The target is a GrpB family protein from Alphaproteobacteria, possibly a single domain of it: MKVIRPHDPRWKELFTVEAQSLRAQLGQTALQIEHIGSTAIPNILAKPIIDIVVEAASLEDLEAQTPAMVKIGYESRGEHGIPGRRYFKKRRDGSGVGYHVHSFARGSTHIVRHVQFRDFLLLEPDVAQEYSALKQTLASSTGVLVDDYVQRKSEFVGRVQRLASLRFSEAAE

The starting binder is a nanobody (VHH) of 113 residues: QVQLQESGGGLVQAGGSLRLSCAASGNIDSLNYMGWYRQAPGKEREFVAAIVSTGITKYADSVKGRFTISRDNAKNTVYLQMNSLKPEDTAVYYCASDAGLYWGQGTQVTVSS

Structure prediction before any mutation:
């Protein structure tokens, strides 16, 4: 967890510009393009990485996205540990910002999970500050403590995802 | 850059109703949070209500059941319907986006007894 920064309002602007580029290149194959992850949540620490989720209309469209993504500078990473994902990375430019695209087919629970995690933390600033504090602790950790804090962060994220899922289920009633 | 413009404030008797509006313009494509805050004289700004992109809402306990936040995406506008107003609701009401990253100029609500 090296190189975390205070929230930068320019991250939202950079997302908007990149989302326009993604929309132009992917066209109708992209149904939803969302800013997710820590840079989408004001007032918490984050690495300067714009995480983006893309919903593809179908599995066929998901597979077809790779050439289009490469044309605009992304490196394809396949599923990279999450079945049904197409993962893309774009190297940091002169602004010091990187872009990570997570593409899933329509109906994927991973899309819902990412959006609900973001929205829950937007509504719950105390929980967001707990996450930020854990990131700070991890970024300052060395040696054997790093593995412990990585595990604690994973457990925190899992807990928030469960709380978010419950909150959104209750609201739908 | 997002710009927020509130409207709909005014003077109203206790028990009455008002509807505040907040129109957003500029880089609005990624607005995932719109909220209302208020600041009474001599007090800190406090949370009133918020709505996120998935439509889920949150309310401060002091306004729950009396106030309703809603969003019209076609107009890029968020509303705060305020019913059963009390003198304690007197404050400047601010629209905010992205959990307080952008703020409007505020609109005065005065509830007389």
């Amino acid at each position: 967890m090296k190189v975390i920064r205070p929230h930068d309002p320019r991250w939202k602007e950079l997302f908007t510009v990149e989302a326009q580029s993604l929309r132009a290149q992917l066209g109708q194959t992209a149904l939803q393009i969302e800013h997710i992850g820590s840079t989408a949540i004001p007032n918490i620490l984050a690495k300067p990485i714009i995480d983006i989720v893309v919903e593809a209309a179908s599995l066929e469209d998901l597979e077809a996205q790779t050439p289009a993504m490469v044309k605009i500078g992304y490196e394809s990473r396949g599923e990279h540990g999450i079945p049904g994902r197409r993962y893309f990375k774009k190297r940091r430019d002169g602004s010091g910002v990187g872009y990570h695209v997570h593409s899933f087919a329509r109906g994927s629970t991973h899309i819902v999970r990412h959006v609900q995690f973001r929205d829950f933390l937007l509504l719950e600033p105390d929980v967001a500050q707990e996450y930020s504090a854990l990131k700070q602790t991890l970024a300052s950790s060395t040696g054997v403590l790093v593995d412990d804090y990585v595990q604690r962060k994973s457990e925190f994220v899992g807990r928030v995802q469960r709380l978010a899922s419950l909150r959104f289920s209750e609201a739908a009633e | 850059q997002v710009q927020l413009q509130e409207s709909g404030g005014g003077l109203v008797q206790a028990g009455g109703s008002l509807r505040l509006s907040c129109a957003a313009s500029g880089n609005i494509d990624s607005l995932n949070y719109m909220g209302w805050y208020r600041q009474a004289p001599g007090k800190e700004r406090e949370f009133v209500a918020a709505i996120v992109s998935t439509g889920i809402t949150k309310y401060a306990d002091s306004v729950k059941g009396r106030f309703t936040i809603s969003r019209d995406n076609a107009k890029n506008t968020v509303y705060l319907q305020m019913n059963s107003l009390k003198p304690e609701d007197t404050a400047v009401y601010y629209c905010a986006s992205d959990a307080g990253l952008y703020w409007g100029q505020g609109t005065q609500v005065t509830v007389s007894s």

Residues are numbered sequentially along each chain, without an antibody numbering scheme. Every complex here is a computed model, and every binding outcome is a prediction drawn from it.

The nanobody's CDR1 loop lies against a target helix bearing K12, E13, F15 and T16, and reaches across to target R118, L122 and L123. CDR2 rests on the helical surface around target D119, L123 and F168, and pairs with the loop residue E124. CDR3 meets target P9, K12, P42 and N43. Each round alters the working design, meaning the best so far, and is judged against it.

## Round 1: T57L

Q: Binder T57, in CDR2, only grazes target R167. After T57L, is the binder predicted to attach better?

A: No, about as before, so the change is dropped. L57 hydrogen-bonds to R167 through its backbone, which needs no particular side chain and may explain the indifference.

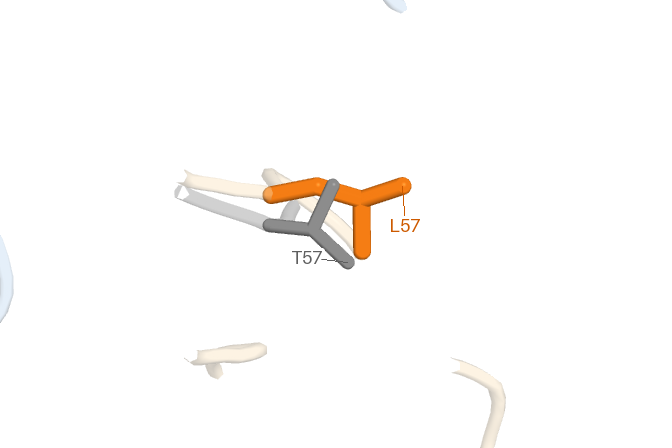
T57L, with no target residue near enough to draw; close-ups show old side chains in gray, new ones in orange and target residues in blue. The close-ups each come from a single predicted structure, whose polar contacts are dashed; the text goes by what most predictions agree on, which may be fewer bonds.

## Round 2: S30L and Y33E

Q: In CDR1, S30 hydrogen-bonds to target K12 and touches K12 and F15, while Y33 lies against target L122 and L123. Does the S30L/Y33E variant gain or lose predicted affinity?

A: It loses predicted affinity and is set aside. L30 gives up the side-chain hydrogen bond and the F15 contact, and E33 reaches only L122. Losing a hydroxyl or putting a charge against leucine could each be costly.

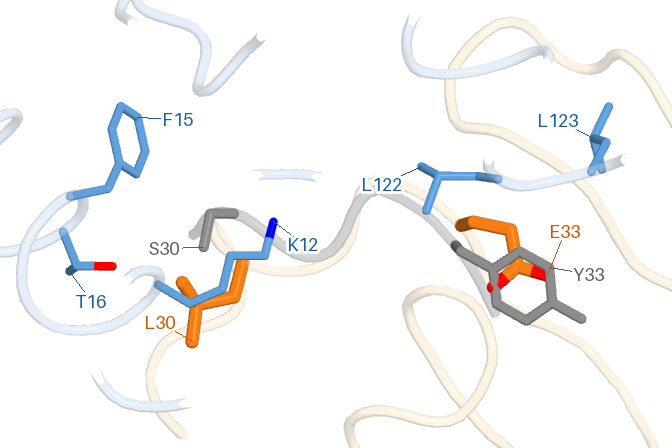
S30L and Y33E near target K12, F15, L122 and L123.

## Round 3: I56Y

Q: I56, in CDR2, sits against target L123, F168 and A171. If we make I56Y, do we lose predicted affinity?

A: No, the model says we gain it, and Y56 enters the working design. The tyrosine packs only against F168, and binder V52 picks up target L122, while binder N27 loses its hydrogen bonds. Aromatic rings can pair well, but these contacts do not clearly explain the gain.

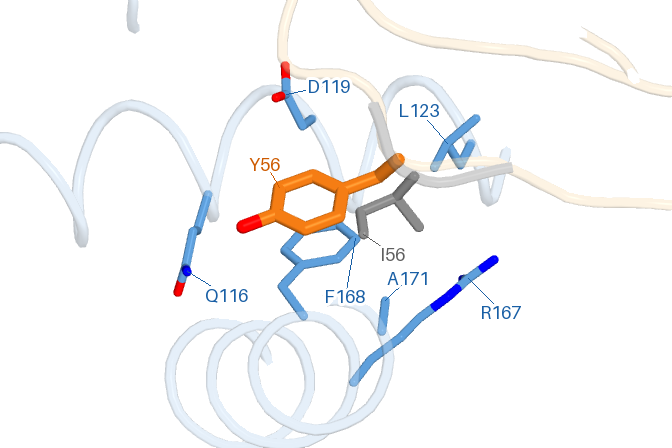
I56Y among target L123, R167, F168 and A171.

## Round 4: T54D and Y56I

Q: In CDR2, T54 hydrogen-bonds to target D119, and Y56 leans on target F168. Would T54D with Y56I be a step backward?

A: Yes, predicted binding worsens sharply, and both are discarded. The model cannot place this binder reliably. Restoring I56 makes it the starting design plus T54D, which points to the aspartate, probably repelled by D119.

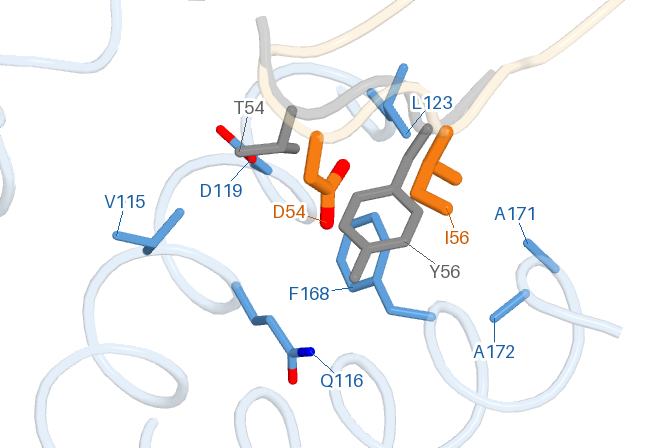
T54D and Y56I near target D119, L123 and F168.

## Round 5: N32Y

Q: N32, in CDR1, rests against target R118. In which direction does N32Y push predicted binding?

A: Upward in the model, so Y32 is kept. It still touches R118, but also packs against target strand residues E34 and H35 and hydrogen-bonds to the H35 backbone. Binder N27 regains its hydrogen bonds too. The long ring with its polar tip seems to span a gap that asparagine cannot.

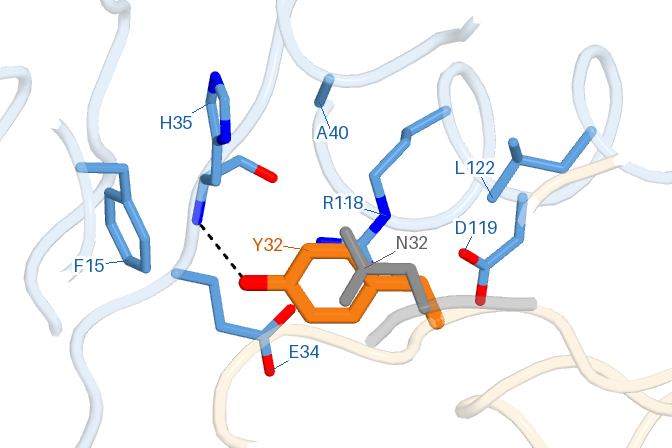
N32Y with target E34, H35 and R118.

## Round 6: V52I and K58D

Q: In CDR2, V52 contacts target D119 and L123. K58 lies along target L123 and E124, bonding to the former's backbone and forming a salt bridge with the latter. Is V52I with K58D beneficial, detrimental or neutral?

A: Strongly detrimental, by prediction, and neither is kept. No trustworthy pose emerges. An aspartate facing E124 would turn attraction into repulsion, though the bulkier I52 may share the blame.

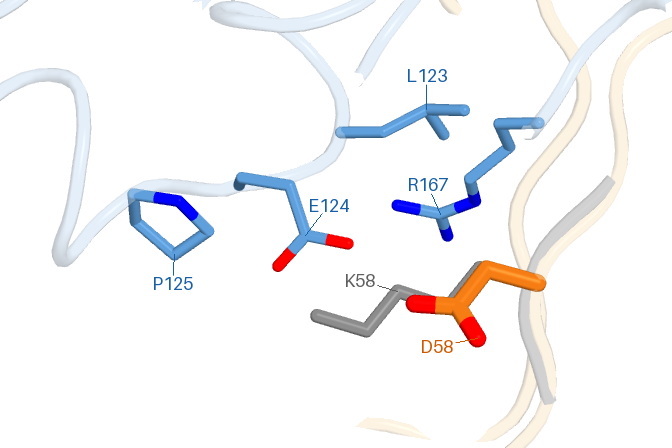
K58D, overlaid on the earlier design's pose, near target L123 and E124.

## Round 7: Y32N and Y56W

Q: Binder Y32 touches target E34, H35 and R118. Y56 now contacts target L123, R167 and F168 and hydrogen-bonds to R167. Does the binder attach better after Y32N and Y56W?

A: No, it is predicted to attach less well, so both tyrosines stay. N32 bonds to R118 but no longer reaches the strand, while W56 adds target A171 and loses the R167 bond. Given round 5, the lost strand contact is a plausible cause, though it is not isolated here.

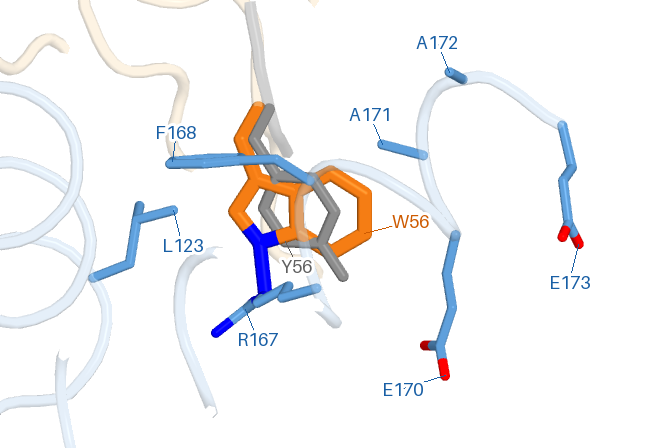
Y56W beside target L123, R167, F168 and A171.

## Round 8: S53D

Q: S53, in CDR2, hydrogen-bonds to target R118 and D119. Does the S53D variant gain or lose affinity?

A: It loses a great deal of predicted affinity and is rejected. D53 forms a salt bridge with R118, but also sits close to target E34 and D119. Repulsion from these acids probably outweighs the new pairing.

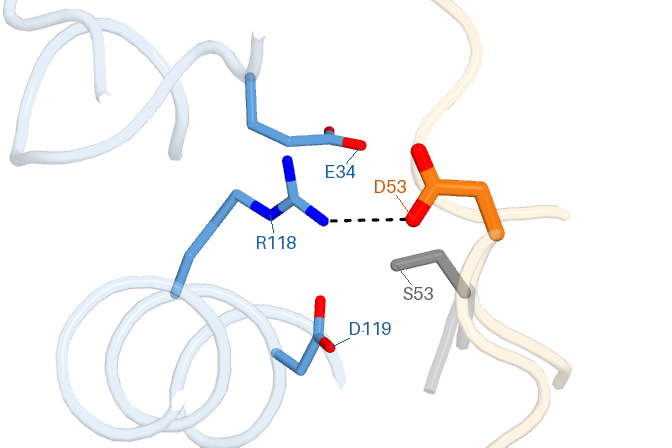
S53D among target E34, R118 and D119.

## Round 9: D29F and A99V

Q: D29 in CDR1 just brushes target T16, and A99 in CDR3 hardly meets target N43. If we make D29F and A99V, do we lose affinity?

A: No, we are predicted to gain it, and both join the working design. F29 settles against target F15 and A19, and V99 against target P42 and L122. Each likely buries nonpolar surface that was underused, but their contributions cannot be separated.

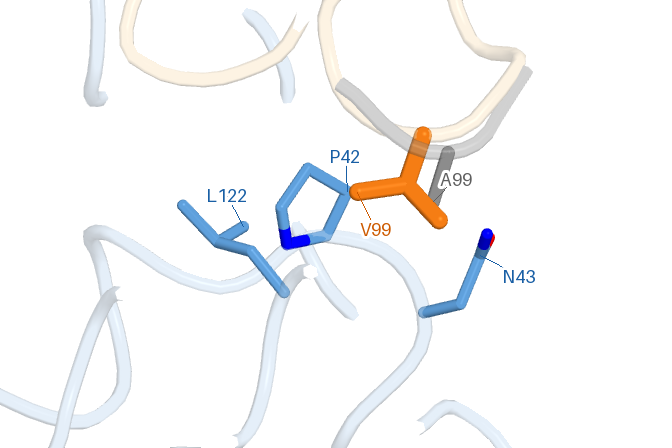
A99V with target P42, N43 and L122.

## Round 10: Y33L

Q: Y33, in CDR1, now rests on target L122. Would Y33L set this binder back?

A: Yes, modelled binding becomes much worse, so Y33 remains. L33 touches both L122 and L123, so its own contacts do not account for the drop. Binder N27 loses hold of target K12 and E13, hinting that the tyrosine may help position the loop.

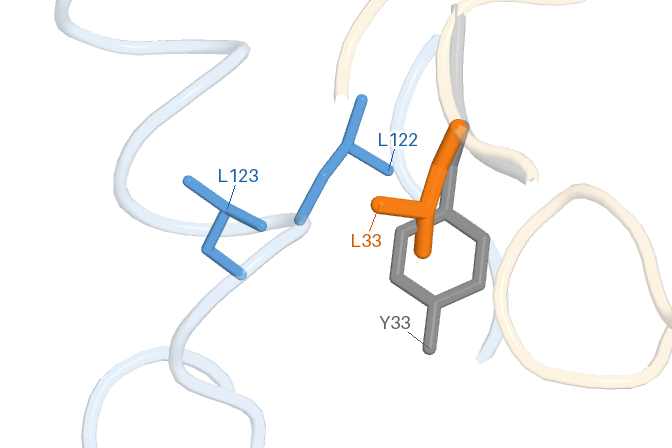
Y33L against target L122 and L123.

## Round 11: S53L

Q: In the current model, binder S53 only skims target R118 and D119. Which way does S53L push binding?

A: Nowhere; predicted binding stays about level, and serine is retained. L53 makes no lasting target contact. Together with round 8, this suggests that the position contributes little but is sensitive to negative charge.

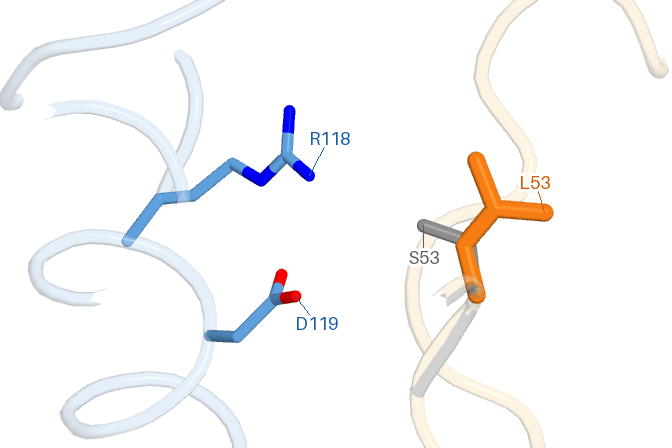
S53L near target R118 and D119.

## Round 12: A50N and V52L

Q: In CDR2, A50 lightly touches target L123, and V52 packs against target D119 and L123. Which label fits A50N with V52L: beneficial, detrimental or neutral?

A: Detrimental, by a large predicted margin, and the pair is dropped. N50 remains peripheral and L52 adds target F168, but binder T54 loses its hydrogen bond to D119. The larger side chains may crowd the loop, and either could be responsible.

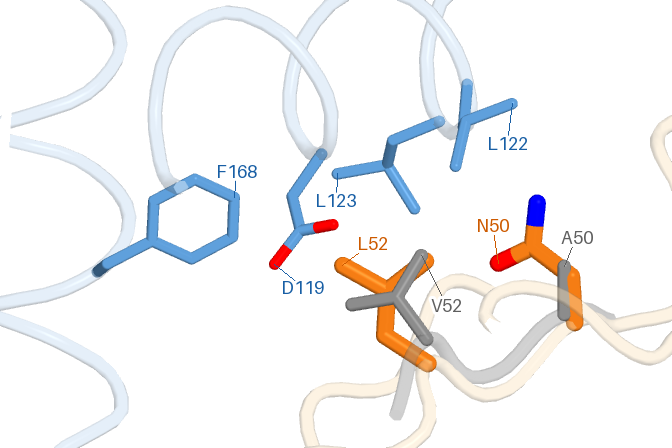
A50N and V52L near target D119, L123 and F168.

## Round 13: K58R

Q: Binder K58 bonds to the backbone of target L123 and pairs with target E124. Does K58R make the binder attach better?

A: No, the prediction is much the same, and lysine stays. R58 keeps the backbone bond and the packing on L123 but loses E124. The salt bridge therefore seems dispensable, at least while a long, positive side chain remains.

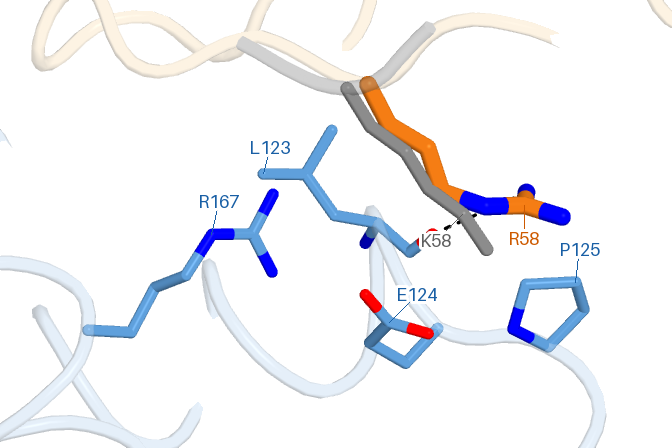
K58R beside target L123 and E124.

## Round 14: Y56V

Q: Binder Y56 now packs against target F168 and hydrogen-bonds to its backbone. Does the Y56V variant gain or lose affinity?

A: Neither; computed affinity is essentially unchanged, and Y56 is retained. V56 touches target L123, F168 and A171, and binder V52 also reaches F168. This nonpolar packing may compensate for the ring, so tyrosine's earlier advantage over isoleucine is no general rule about aromatics.

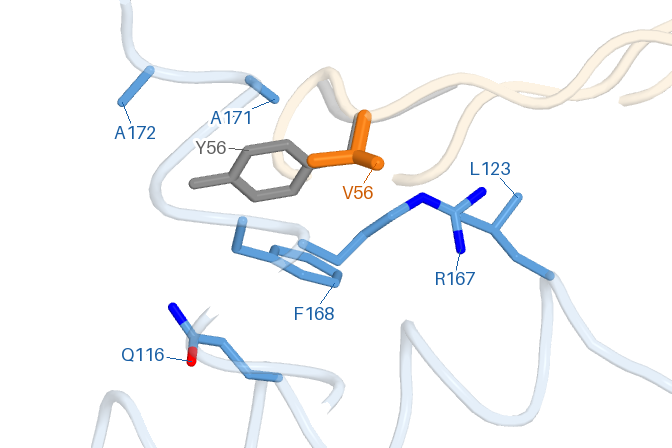
Y56V among target L123, F168 and A171.

## Round 15: D98V

Q: D98, in CDR3, lies against target K12 and forms a salt bridge with it. If we make D98V, do we lose affinity?

A: Yes, predicted affinity falls steeply, so D98 stays. V98 touches target P42 instead, and binder N27 loses K12 and E13. Valine cannot balance the lysine's charge, and that pairing probably anchors this side of the interface.

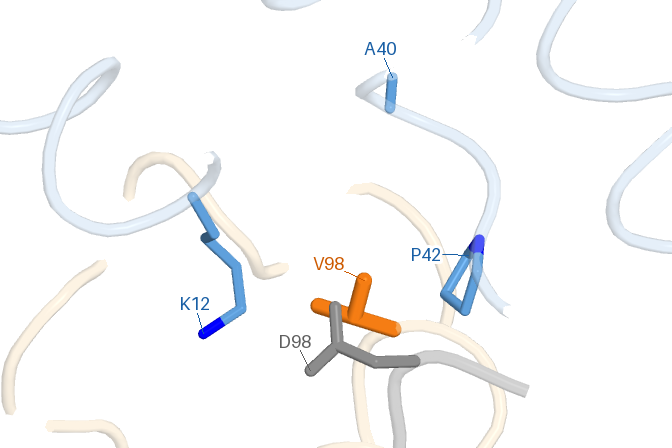
D98V near target K12 and P42.

## Round 16: F29M and Y56W

Q: Binder F29 covers target F15 and A19, while Y56 holds target F168. Would F29M with Y56W be a step backward?

A: No, the prediction is more like standing still, and neither is adopted. M29 touches F15 and T16. W56 spreads over target Q116, D119, F120, L123, A164, R167 and F168, but lacks tyrosine's hydrogen bond. Both sites may accept various hydrophobic residues, or the effects may cancel.

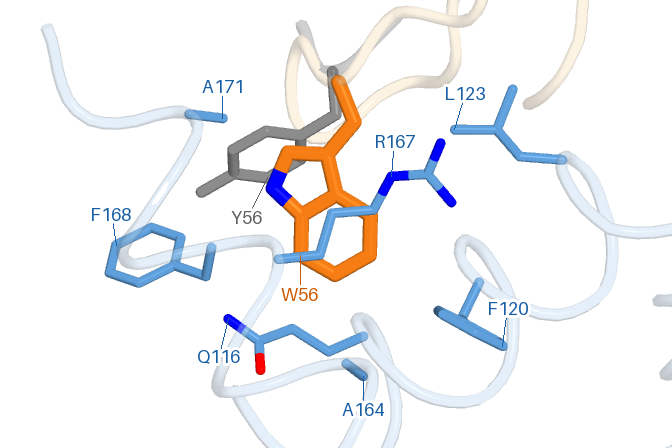
Y56W amid target Q116, F120, L123, R167 and F168.

## Round 17: N27I

Q: N27, in CDR1, lies against target K12, E13 and T16 and hydrogen-bonds to the latter two. In which direction does N27I push binding?

A: Downward, the model predicts, so N27 is kept. I27 finds no stable contact and the pose shifts. Binder I28 and L31 meet the helix, but F29 leaves target F15 and A19. Asparagine's amide probably helps align the loop with this polar surface.

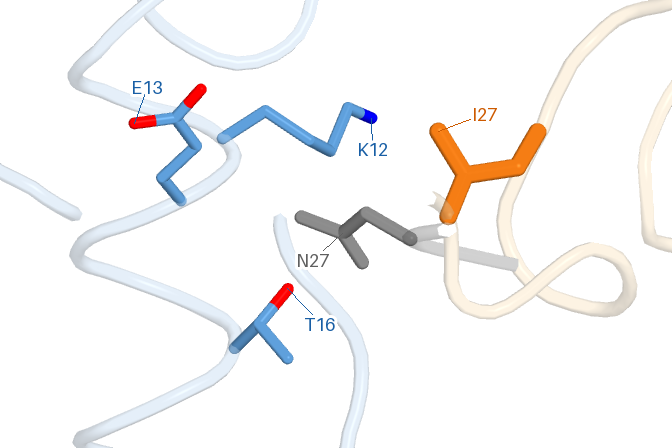
N27I near target K12, E13 and T16.

## What the predictions favor

The best design overall comes from round 9 and carries D29F, N32Y, I56Y and A99V: QVQLQESGGGLVQAGGSLRLSCAASGNIFSLYYMGWYRQAPGKEREFVAAIVSTGYTKYADSVKGRFTISRDNAKNTVYLQMNSLKPEDTAVYYCASDVGLYWGQGTQVTVSS

It is predicted to bind far better than the starting design, with a confidently modelled interface.

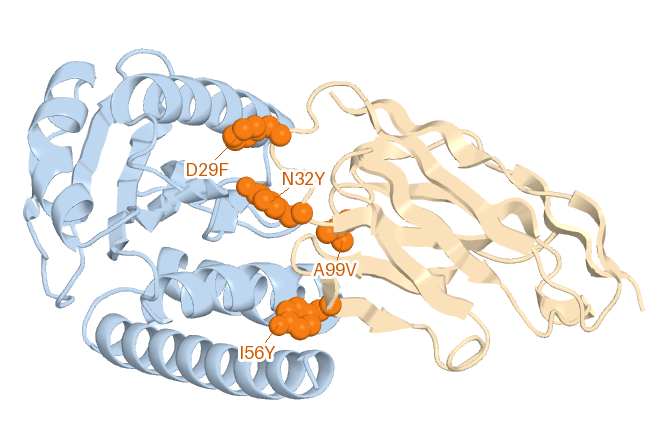
The final complex, with the target in pale blue, the binder in pale orange and the changed side chains as orange spheres.

Along the target's K12–T16 helix, the predictions favor polar partners: an acid at binder position 98 for K12, and asparagine at 27 for E13 and T16. S30 also bonds to K12, though it is never tested alone. They favor tyrosine at 32 to reach the target's E34–H35 strand, and tyrosine at 33 against target L122. Nonpolar side chains at 29 and 99, introduced together, cover the target's F15/A19 and P42/L122 patches.

In CDR2, the favored arrangement is a compact valine at 52, threonine at 54 bonding to target D119, and lysine or arginine at 58 beside target L123. Position 56 takes tyrosine against target F168, with valine doing about as well in the final background.

The predictions argue against acids at 53 and 54, and probably 58, where the target presents E34, D119 and E124. They also discourage aliphatic replacements at 27, 33 and 98 and, less certainly, extra bulk at 50 and 52. A broader set of contacts does not by itself improve predicted binding.